The target is nitrogen regulatory protein P-II.

Target sequence: MKKVEAIIKPFKLDEVKEALQEIGVQGLSVLEVKGFGRQKGHTELYRGAEYVVDFLPKVKIEVVLSDDQVDAAIAAIIDAAKTDKIGDGKIFVSDVSQAIRIRTGESGEDAL

Starting minibinder sequence: GFFEDIKLVFASGSERVRKIVYELLEKIRNSDDDDEIRYYLLLILNIIQQEGFSLKQVAAVNKLIDEYADENGIEEDDLFDF

Structure prediction before any mutation:
């Protein structure tokens, strides 16, 4: 089992969600996050507007998948989220040693 | 277009927020400096994020800014190259 985390532009969320649904991914989590860029956010000169321009809005999608779904999920996310511009985001894949459905106690891929 | 669509998203905001955003939109309209325009666009994007607007509204402004920057050749973003 793998956890796939994708940090993407907020306006790409619906497309990515739909693309994952098309490949049979049914459950996912969405987090609203703030991103800090490489050479950005030095706009203190406009502090009179009471805003700090150090971060940009992003969305993080999290899903845990069987190993055989990971490559298809990565391809779906890239195709749906891509604008070919800086800030399209990144995907992280990590191992998940255990997954447990709280309601039933089902474990492993049966918990997915 | 862009200017009217941004105003529509911010129409549900406070008078203070609307006044700031409408002023920034005029600065964008009147500027011929891409660095200034990028700064004002980024400021609008941070305002929508920080003033309690919904994720749908944030996504709408994010899309409008992305499209405007692309159409006008403005380098908008520096984010997330870890």
């Amino acid at each position: 089992m793998k956890k796939v985390e994708a940090i993407i532009k907020p306006f790409k969320l619906d497309e990515v969600k739909e693309a994952l649904q098309e490949i049979g991914v049914q459950g996912l989590s969405v987090l609203e996050v703030k991103g800090f860029g490489r050479q950005k956010g030095h706009t203190e000169l406009y502090r009179g507007a009471e805003y700090v321009v150090d971060f940009l809005p992003k969305v993080k999608i999290e899903v845990v998948l069987s190993d055989d779904q990971v490559d298809a999920a990565i391809a779906a996310i890239i195709d749906a989220a891509k604008t070919d511009k800086i800030g399209d985001g990144k995907i992280f894949v990590s191992d998940v040693s255990q997954a447990i459905r709280i309601r039933t106690g089902e474990s492993g891929e049966d918990a997915l | 277009g862009f200017f009217e669509d941004i105003k529509l998203v911010f129409a549900s905001g406070s008078e203070r927020v609307r006044k700031i955003v409408y002023e920034l939109l005029e600065k964008i309209r009147n500027s011929d400096d891409d660095d200034e325009i990028r700064y004002y666009l980024l400021l609008i994007l941070n305002i929508i994020q920080q003033e309690g607007f919904s994720l749908k509204q944030v996504a709408a402004v994010n899309k409008l800014i992305d499209e405007y920057a692309d159409e006008n050749g403005i380098e908008e973003d520096d984010l997330f190259d870890f």

All structures and binding effects described here are predicted by computation; none has been measured.

## Candidate 1: Helices 2 and 3

What happens when the binder takes Lys19Gln in helix 2, plus Glu36Leu, Tyr39Phe and Asn46Gln in helix 3? Of the old residues, only Asn46 holds the target steadily, resting on its Val53 and hydrogen-bonding to its Phe55 backbone.

This candidate is predicted to bind more tightly and becomes the parent sequence, the base for further replacements. Gln46 hydrogen-bonds to the target backbone at Val52, Asp54 and Phe55, while binder Gln50 loses its bond to Val52. Phe39 meets target Glu44 and Val53; Gln19 and Leu36 make only glancing contact. Glutamine's longer reach and the less polar ring may both help.

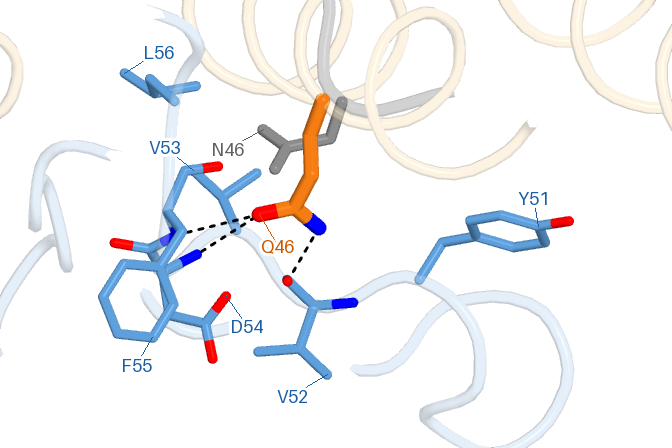
Asn46Gln beside target Val52, Asp54 and Phe55, with the old side chain gray, the new one orange and target residues blue. These views use one predicted model apiece and draw its polar contacts as dashes; some don't hold up in repeat predictions, and the text doesn't count them.

## Candidate 2: Along helix 4

How does helix 4 respond to Leu55Gly and Asp66Leu? Leu55 lies against target Glu32, while Asp66 touches target Phe11 and forms salt bridges with Lys9 and Lys85.

The pair is expected to reduce affinity sharply. The complex cannot be modelled reliably, so the new contacts are unknown. Glycine may loosen the helix, and leucine cannot pair with the lysines.

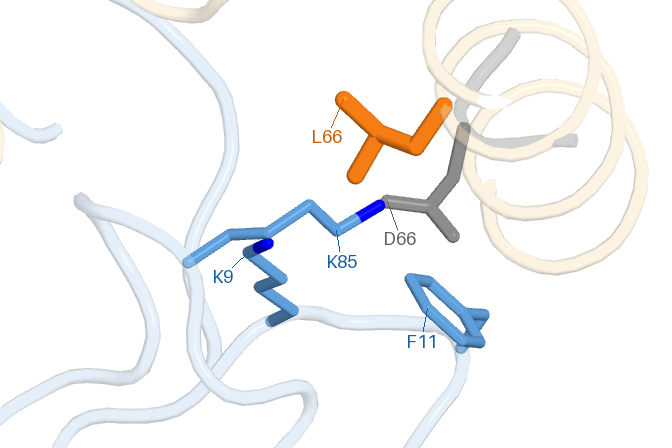
Asp66Leu, laid onto the parent's pose, near target Lys9, Phe11 and Lys85.

## Candidate 3: Three tyrosines

What do Phe39Tyr, Asp66Tyr and Leu79Tyr do together? Phe39 contacts target Glu44 and Val53, and Asp66 meets Phe11 and the two lysines. Leu79, in the binder's tail loop, touches target Gln39 and shares a backbone hydrogen bond with Gly37.

The result is predicted to bind more weakly. Tyr39 hydrogen-bonds to target Glu44 but leaves Val53, Tyr66 trades salt bridges for packing, and the backbone bond from Tyr79 shifts to target Arg38. A hydroxyl at 39 may make that ring harder to seat, though its effect is not isolated.

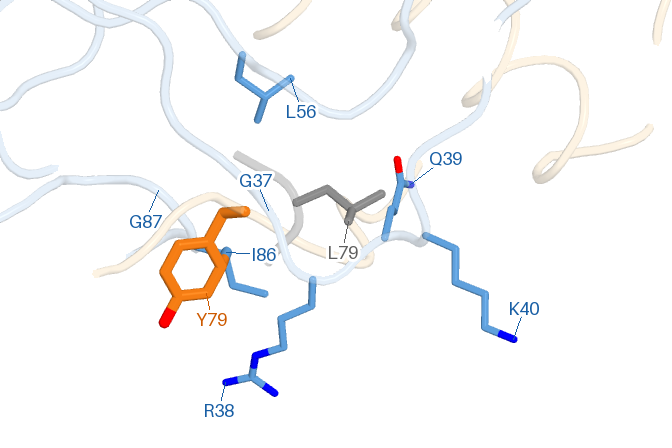
Leu79Tyr near target Gly37, Arg38 and Gln39.

## Candidate 4: Helix 2 and the C-terminus

What about Glu23Phe with Phe82Val? In helix 2, Glu23 hydrogen-bonds to target Tyr46 and pairs with Arg47. The terminal Phe82 rests on target Ile7 and Phe92.

These replacements are expected to enhance affinity greatly, and both enter the parent sequence. Phe23 lies against target Glu44 and Tyr46, while Val82 only grazes Lys90 and Phe92. Binder Gln19, Leu36 and Phe39 gain contacts with target Arg47, His42 and Thr43 respectively, as binder Leu24 and Lys27 leave Tyr46. A broad aromatic face at 23 plausibly helps this whole stretch of target settle against the binder.

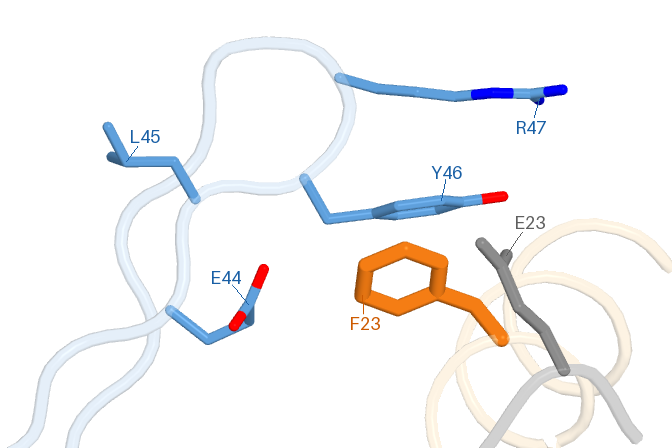
Glu23Phe beside target Glu44, Tyr46 and Arg47.

## Candidate 5: Three separate sites

Where do Ile20Lys, Val58Pro and Asp81Phe lead? Ile20 in helix 2 sits against target Tyr46 and Tyr51, Val58 in helix 4 meets target Pro10 and Pro57, and the tail's Asp81 brushes target Lys90.

This version is predicted to bind far more weakly, and no dependable arrangement on the target emerges. Lysine brings charge into a hydrophobic contact and proline interrupts a helix's hydrogen bonding, so either could be responsible.

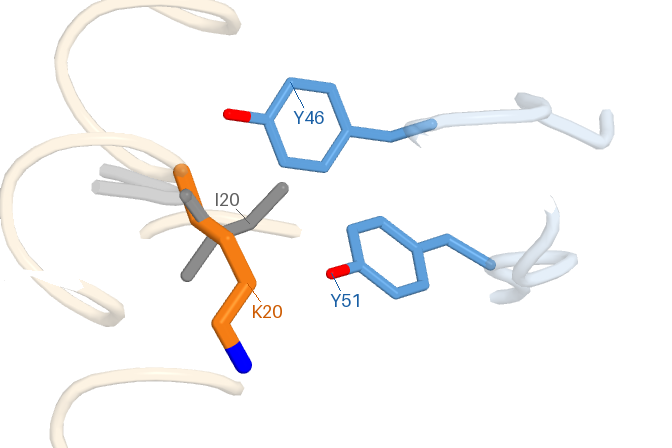
Ile20Lys with target Tyr46 and Tyr51.

## Candidate 6: Helices 3 and 4

How do Phe39Leu, Leu55Ile and Ala59Gln fare? Phe39 now spans target His42, Thr43, Glu44 and Val53. In helix 4, Leu55 touches target Glu32, and Ala59 faces target Pro10 and Phe11.

Together they are expected to reduce affinity substantially. Leu39 retains only His42, whereas Ile55 and Gln59 keep their partners, with Gln59 adding a hydrogen bond to the Pro10 backbone. The likeliest cost is that leucine cannot cover as much surface as the ring.

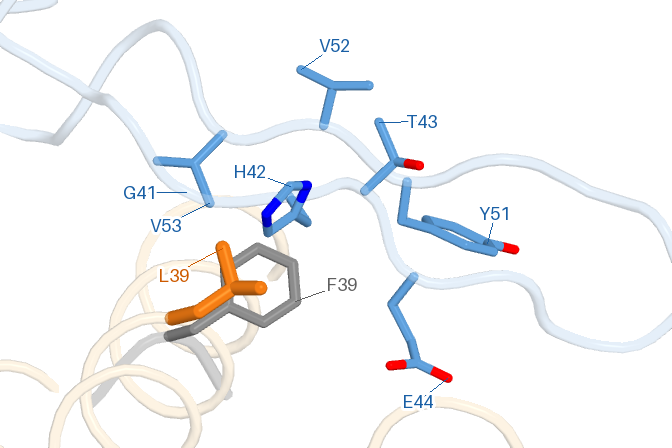
Phe39Leu among target His42, Thr43, Glu44 and Val53.

## Candidate 7: Two aromatic rings

What comes of Leu42Phe and Glu76Tyr? Leu42 in helix 3 nestles against target Val53 and Leu56, while the tail's Glu76 skims target Lys9 and Ile86.

The candidate is predicted to bind more weakly. Phe42 keeps both partners and adds target Gln39, and Tyr76 leans on Lys9. These contacts do not explain the decline, although a rigid ring may fit position 42 less comfortably.

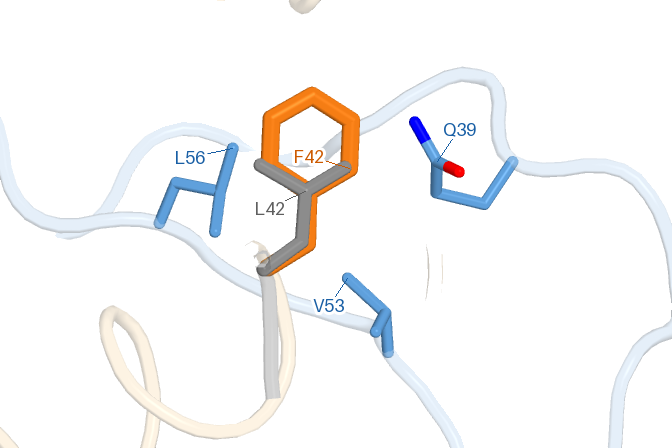
Leu42Phe beside target Gln39, Val53 and Leu56.

## Candidate 8: Across the binder

What is the effect of Lys27Arg, Leu36Lys, Leu55Pro and Glu76Tyr? Leu36 contacts target His42 and Leu55 target Glu32. Lys27 in helix 2 only brushes target Glu44, as Glu76 does Lys9 and Ile86.

This set is expected to reduce affinity. Salt bridges form from Arg27 to target Glu44 and from binder Asp77 to target Lys58, but Lys36 loses His42. Pro55 still meets Glu32, and Tyr76 hardly engages. Lost packing at 36 or proline strain in helix 4 may outweigh the new charge pairs.

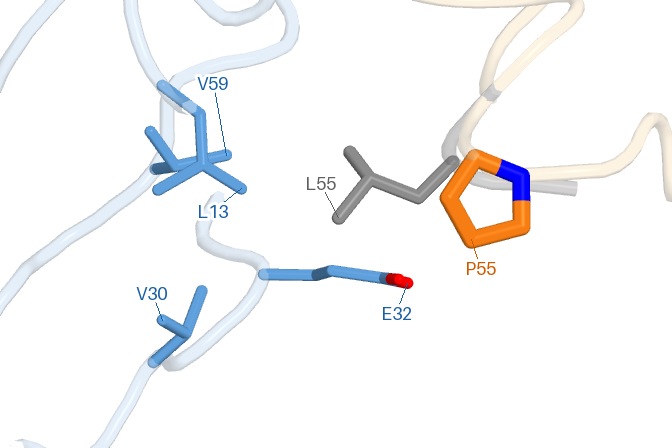
Leu55Pro near target Leu13, Val30, Glu32 and Val59.

## Candidate 9: Positions 39 and 59

How does Phe39Tyr combine with Ala59Ile? Phe39 bridges the target's His42 to Glu44 stretch and Val53, while Ala59 touches target Pro10 and Phe11.

With both, the design is predicted to bind much more weakly. Tyr39 holds His42 and Val53 but loses Thr43 and Glu44. Since Ile59 keeps its partners and adds target Leu13, suspicion again falls on the hydroxyl at 39.

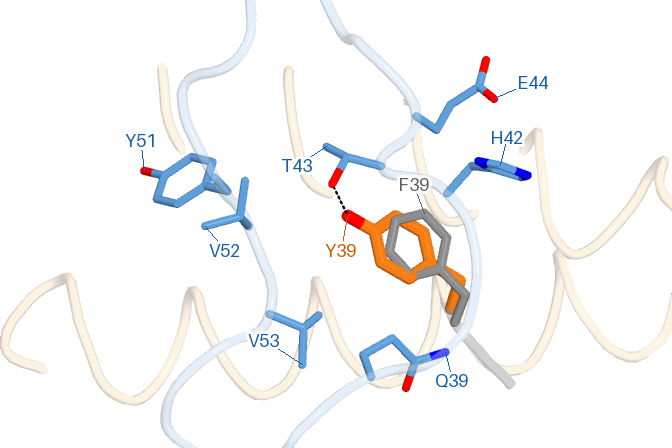
Phe39Tyr among target His42, Thr43, Glu44 and Val53.

## Candidate 10: Two amides

What follows from Gln49Arg in helix 3 and Asn62Phe in helix 4? Gln49 hydrogen-bonds to the target's Val33 backbone and touches its Lys34 and Pro57. Asn62 bonds to the target's Phe11 backbone and lies against Pro10 and Phe11.

The replacements are expected to reduce affinity by a wide margin. Both retain their packing, and Phe62 adds target Lys9 and Pro57, but both hydrogen bonds vanish and binder Val58 leaves Pro10. Extra bulk probably cannot compensate for leaving backbone groups without polar partners.

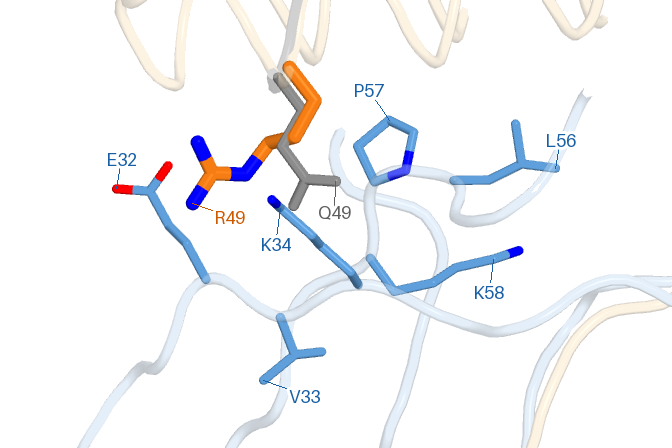
Gln49Arg beside target Val33, Lys34 and Pro57.

## Candidate 11: Methionine and valine

What changes with Ala59Met and Phe80Val? Ala59 sits on target Pro10 and Phe11, and the tail's Phe80 grazes target Phe36.

Predicted affinity stays about the same, so the parent sequence stands. Met59 extends to target Leu13, and Val80 meets target Gly35, Phe36 and Leu56. Binder Arg38 also approaches target Lys40, and repulsion between them may offset the added packing.

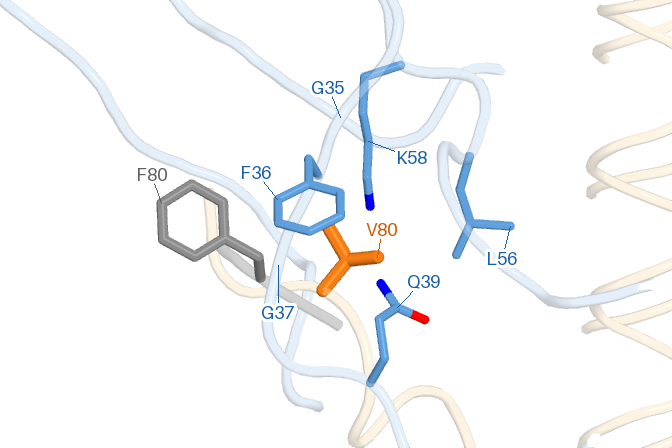
Phe80Val near target Gly35, Phe36 and Leu56.

## Candidate 12: Polar side chains

How does the binder respond to Ile20Arg, Phe39Asp, Leu43Asn and Phe80Asn? Ile20 touches target Tyr46 and Tyr51, Phe39 covers His42 to Glu44 and Val53, and Leu43 in helix 3 lies along target Tyr51 to Val53. Phe80 skims target Phe36.

It is predicted to bind far more weakly. Arg20, Asp39 and Asn43 all lose steady contact, although Asn80 finds target Leu56. The polar side chains probably favor water over this largely hydrophobic patch.

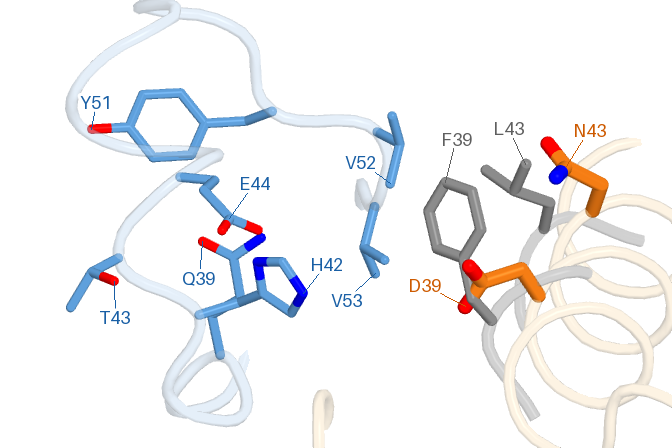
Phe39Asp and Leu43Asn with target His42 to Glu44 and Tyr51 to Val53.

## Candidate 13: Along helix 3

What do Leu36Phe, Arg38Lys, Tyr40Phe and Gln49Phe bring? Leu36 rests on target His42. Binder Arg38, Tyr40 and Gln49 hydrogen-bond to target Gln39, Glu44 and the Val33 backbone respectively.

They are expected to reduce affinity markedly. The new rings make packing contacts, but those hydrogen bonds disappear, and Lys38 sits near the similarly charged target Lys40. Even conservative replacements may be costly when they remove a bonding group.

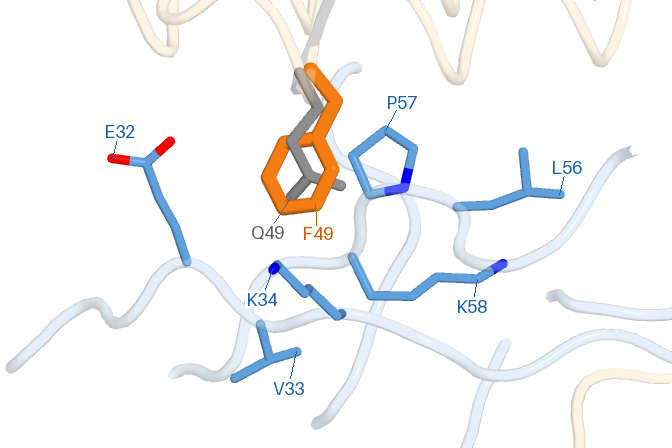
Gln49Phe beside target Val33, Lys34 and Pro57.

## Candidate 14: Helix 4 and the tail

Where do Ala59Ile, Asn62Asp and Leu79Tyr take the design? Ala59 and Asn62 both touch target Pro10 and Phe11, with Asn62 bonding to the Phe11 backbone. Leu79 now rests on target Leu56.

The trio is expected to enhance affinity and joins the parent sequence. Ile59 adds target Leu13, Asp62 preserves the packing and backbone bond, and Tyr79 lies against target Arg38. Fuller hydrophobic contact, a charged hydrogen-bond acceptor and a ring beside arginine could each contribute. Ile59 and Tyr79 previously appeared only alongside Phe39Tyr, which may have masked any benefit.

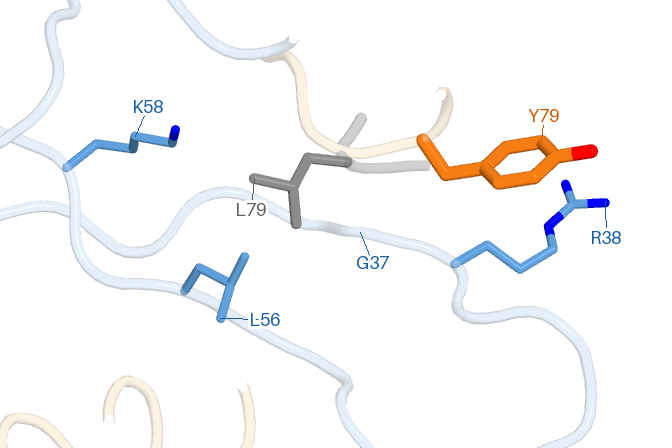
Leu79Tyr near target Arg38 and Leu56.

## Candidate 15: Leucines and aspartates

What about Leu45Phe, Leu55Phe, Asp62Asn and Asp81His? Leu45 in helix 3 touches target Pro57, Leu55 meets target Glu32, Asp62 bonds to the target's Phe11 backbone, and Asp81 brushes target Phe36 and Lys90.

This candidate is predicted to bind much more weakly. Phe45 adds target Pro10 and Leu56, and Phe55 adds target Leu13 and Val59, while Asn62 keeps its bond and His81 stays peripheral. However, binder Gln49 loses its backbone bond, and Gln46 and Ile59 lose some packing. The larger rings may be displacing their neighbors.

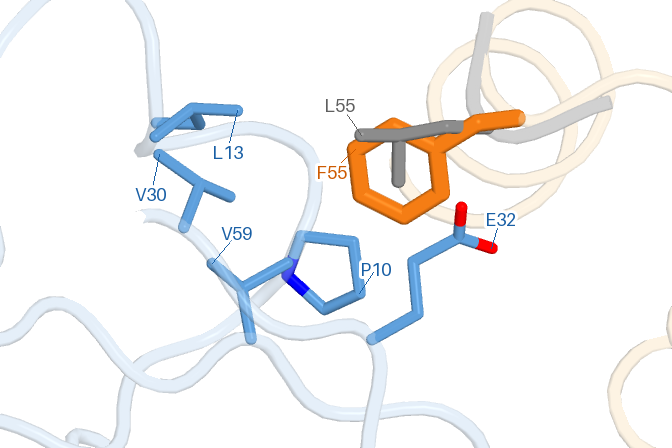
Leu55Phe among target Leu13, Glu32 and Val59.

## Candidate 16: From helix 3 to the tail

How do Leu42Ala, Asp66Tyr, Asp78Ala and Tyr79Ile play out? Leu42 contacts target Val53 and Leu56, while Asp66 touches target Phe11 and pairs with Lys85. Asp78 and Tyr79 rest on target Ile86 and Arg38 respectively.

Affinity is expected to hold roughly steady, and none is kept. Ala42 retains Val53, Tyr66 lies across target Phe11, Thr83 and Lys85, and Ala78 and Ile79 make only light contact. These sites may be tolerant, or gains and losses may cancel.

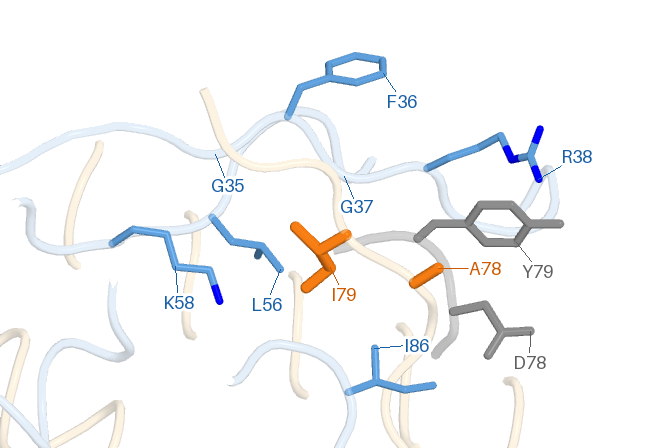
Tyr79Ile and Asp78Ala near target Arg38, Leu56 and Ile86.

## Candidate 17: Two acidic residues

What happens with just Asp66Tyr and Asp77Asn? Asp66 engages target Phe11 and Lys85, while the tail's Asp77 skims target Gln39, Lys40 and Ile86.

The design is predicted to bind about as tightly as the parent sequence, which stays. Tyr66 again covers target Phe11, Thr83 and Lys85, and Asn77 grazes Ile86. The ring's packing seems to compensate for the lost salt bridge.

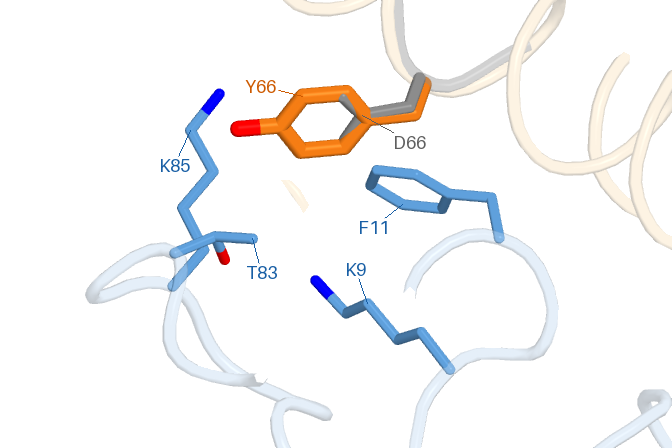
Asp66Tyr beside target Phe11, Thr83 and Lys85.

## Candidate 18: Positions 50 and 77

What does Gln50Arg do alongside Asp77Asn? Gln50 in helix 3 has no lasting target contact, and Asp77 only brushes target Gln39, Lys40 and Ile86.

Little change in affinity is expected, and neither is adopted. Arg50 forms a salt bridge with target Asp54 but also nears target Lys34, so attraction and repulsion may balance. Asn77 stays peripheral.

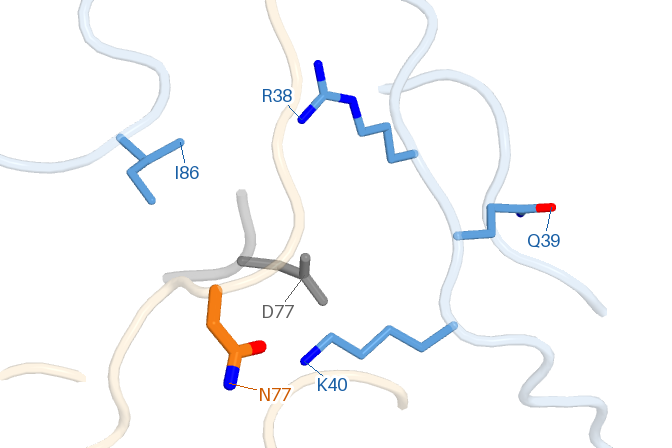
Asp77Asn near target Gln39, Lys40 and Ile86.

## What this target wants

The best design is candidate 14, predicted to bind far more tightly than the starting binder. It carries Lys19Gln, Glu23Phe, Glu36Leu, Tyr39Phe, Asn46Gln, Ala59Ile, Asn62Asp, Leu79Tyr and Phe82Val.

Final sequence: GFFEDIKLVFASGSERVRQIVYFLLEKIRNSDDDDLIRFYLLLILQIIQQEGFSLKQVIAVDKLIDEYADENGIEEDDYFDV

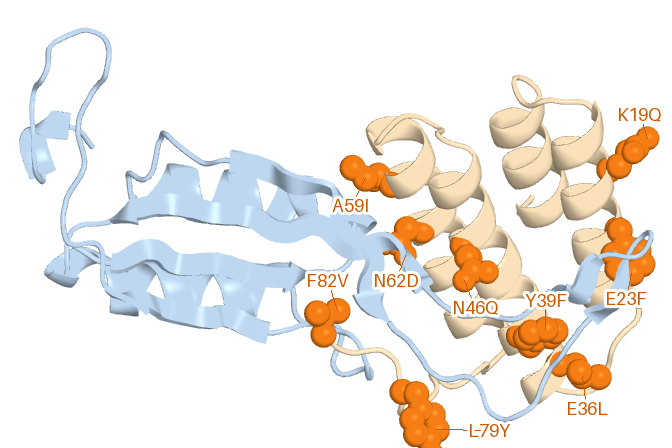
The final complex, with the target pale blue, the binder pale orange and side chains that differ from the start as orange spheres.

Because replacements always come in groups, preferences at single positions are inferences. The predictions favor a hydrophobic binder face of Ile20, Phe23, Leu36, Phe39 and Leu43 against the target's His42 to Val53 region. They also favor aliphatic side chains at binder positions 45, 55, 58 and 59, facing target Pro10, Phe11, Leu13, Glu32 and Pro57.

Alongside this packing, the favored polar groups are Gln46, Gln49 and Asp or Asn at 62, all bonding to the target backbone, plus Tyr40, bonding to target Glu44. Binder position 66 accepts aspartate or tyrosine, and much of the tail appears forgiving.

The predictions argue against replacing Phe39, making the hydrophobic face polar, putting glycine or proline in helix 4, adding rings at 42, 45 or 55, and trading hydrogen bonds to the target backbone for bulk.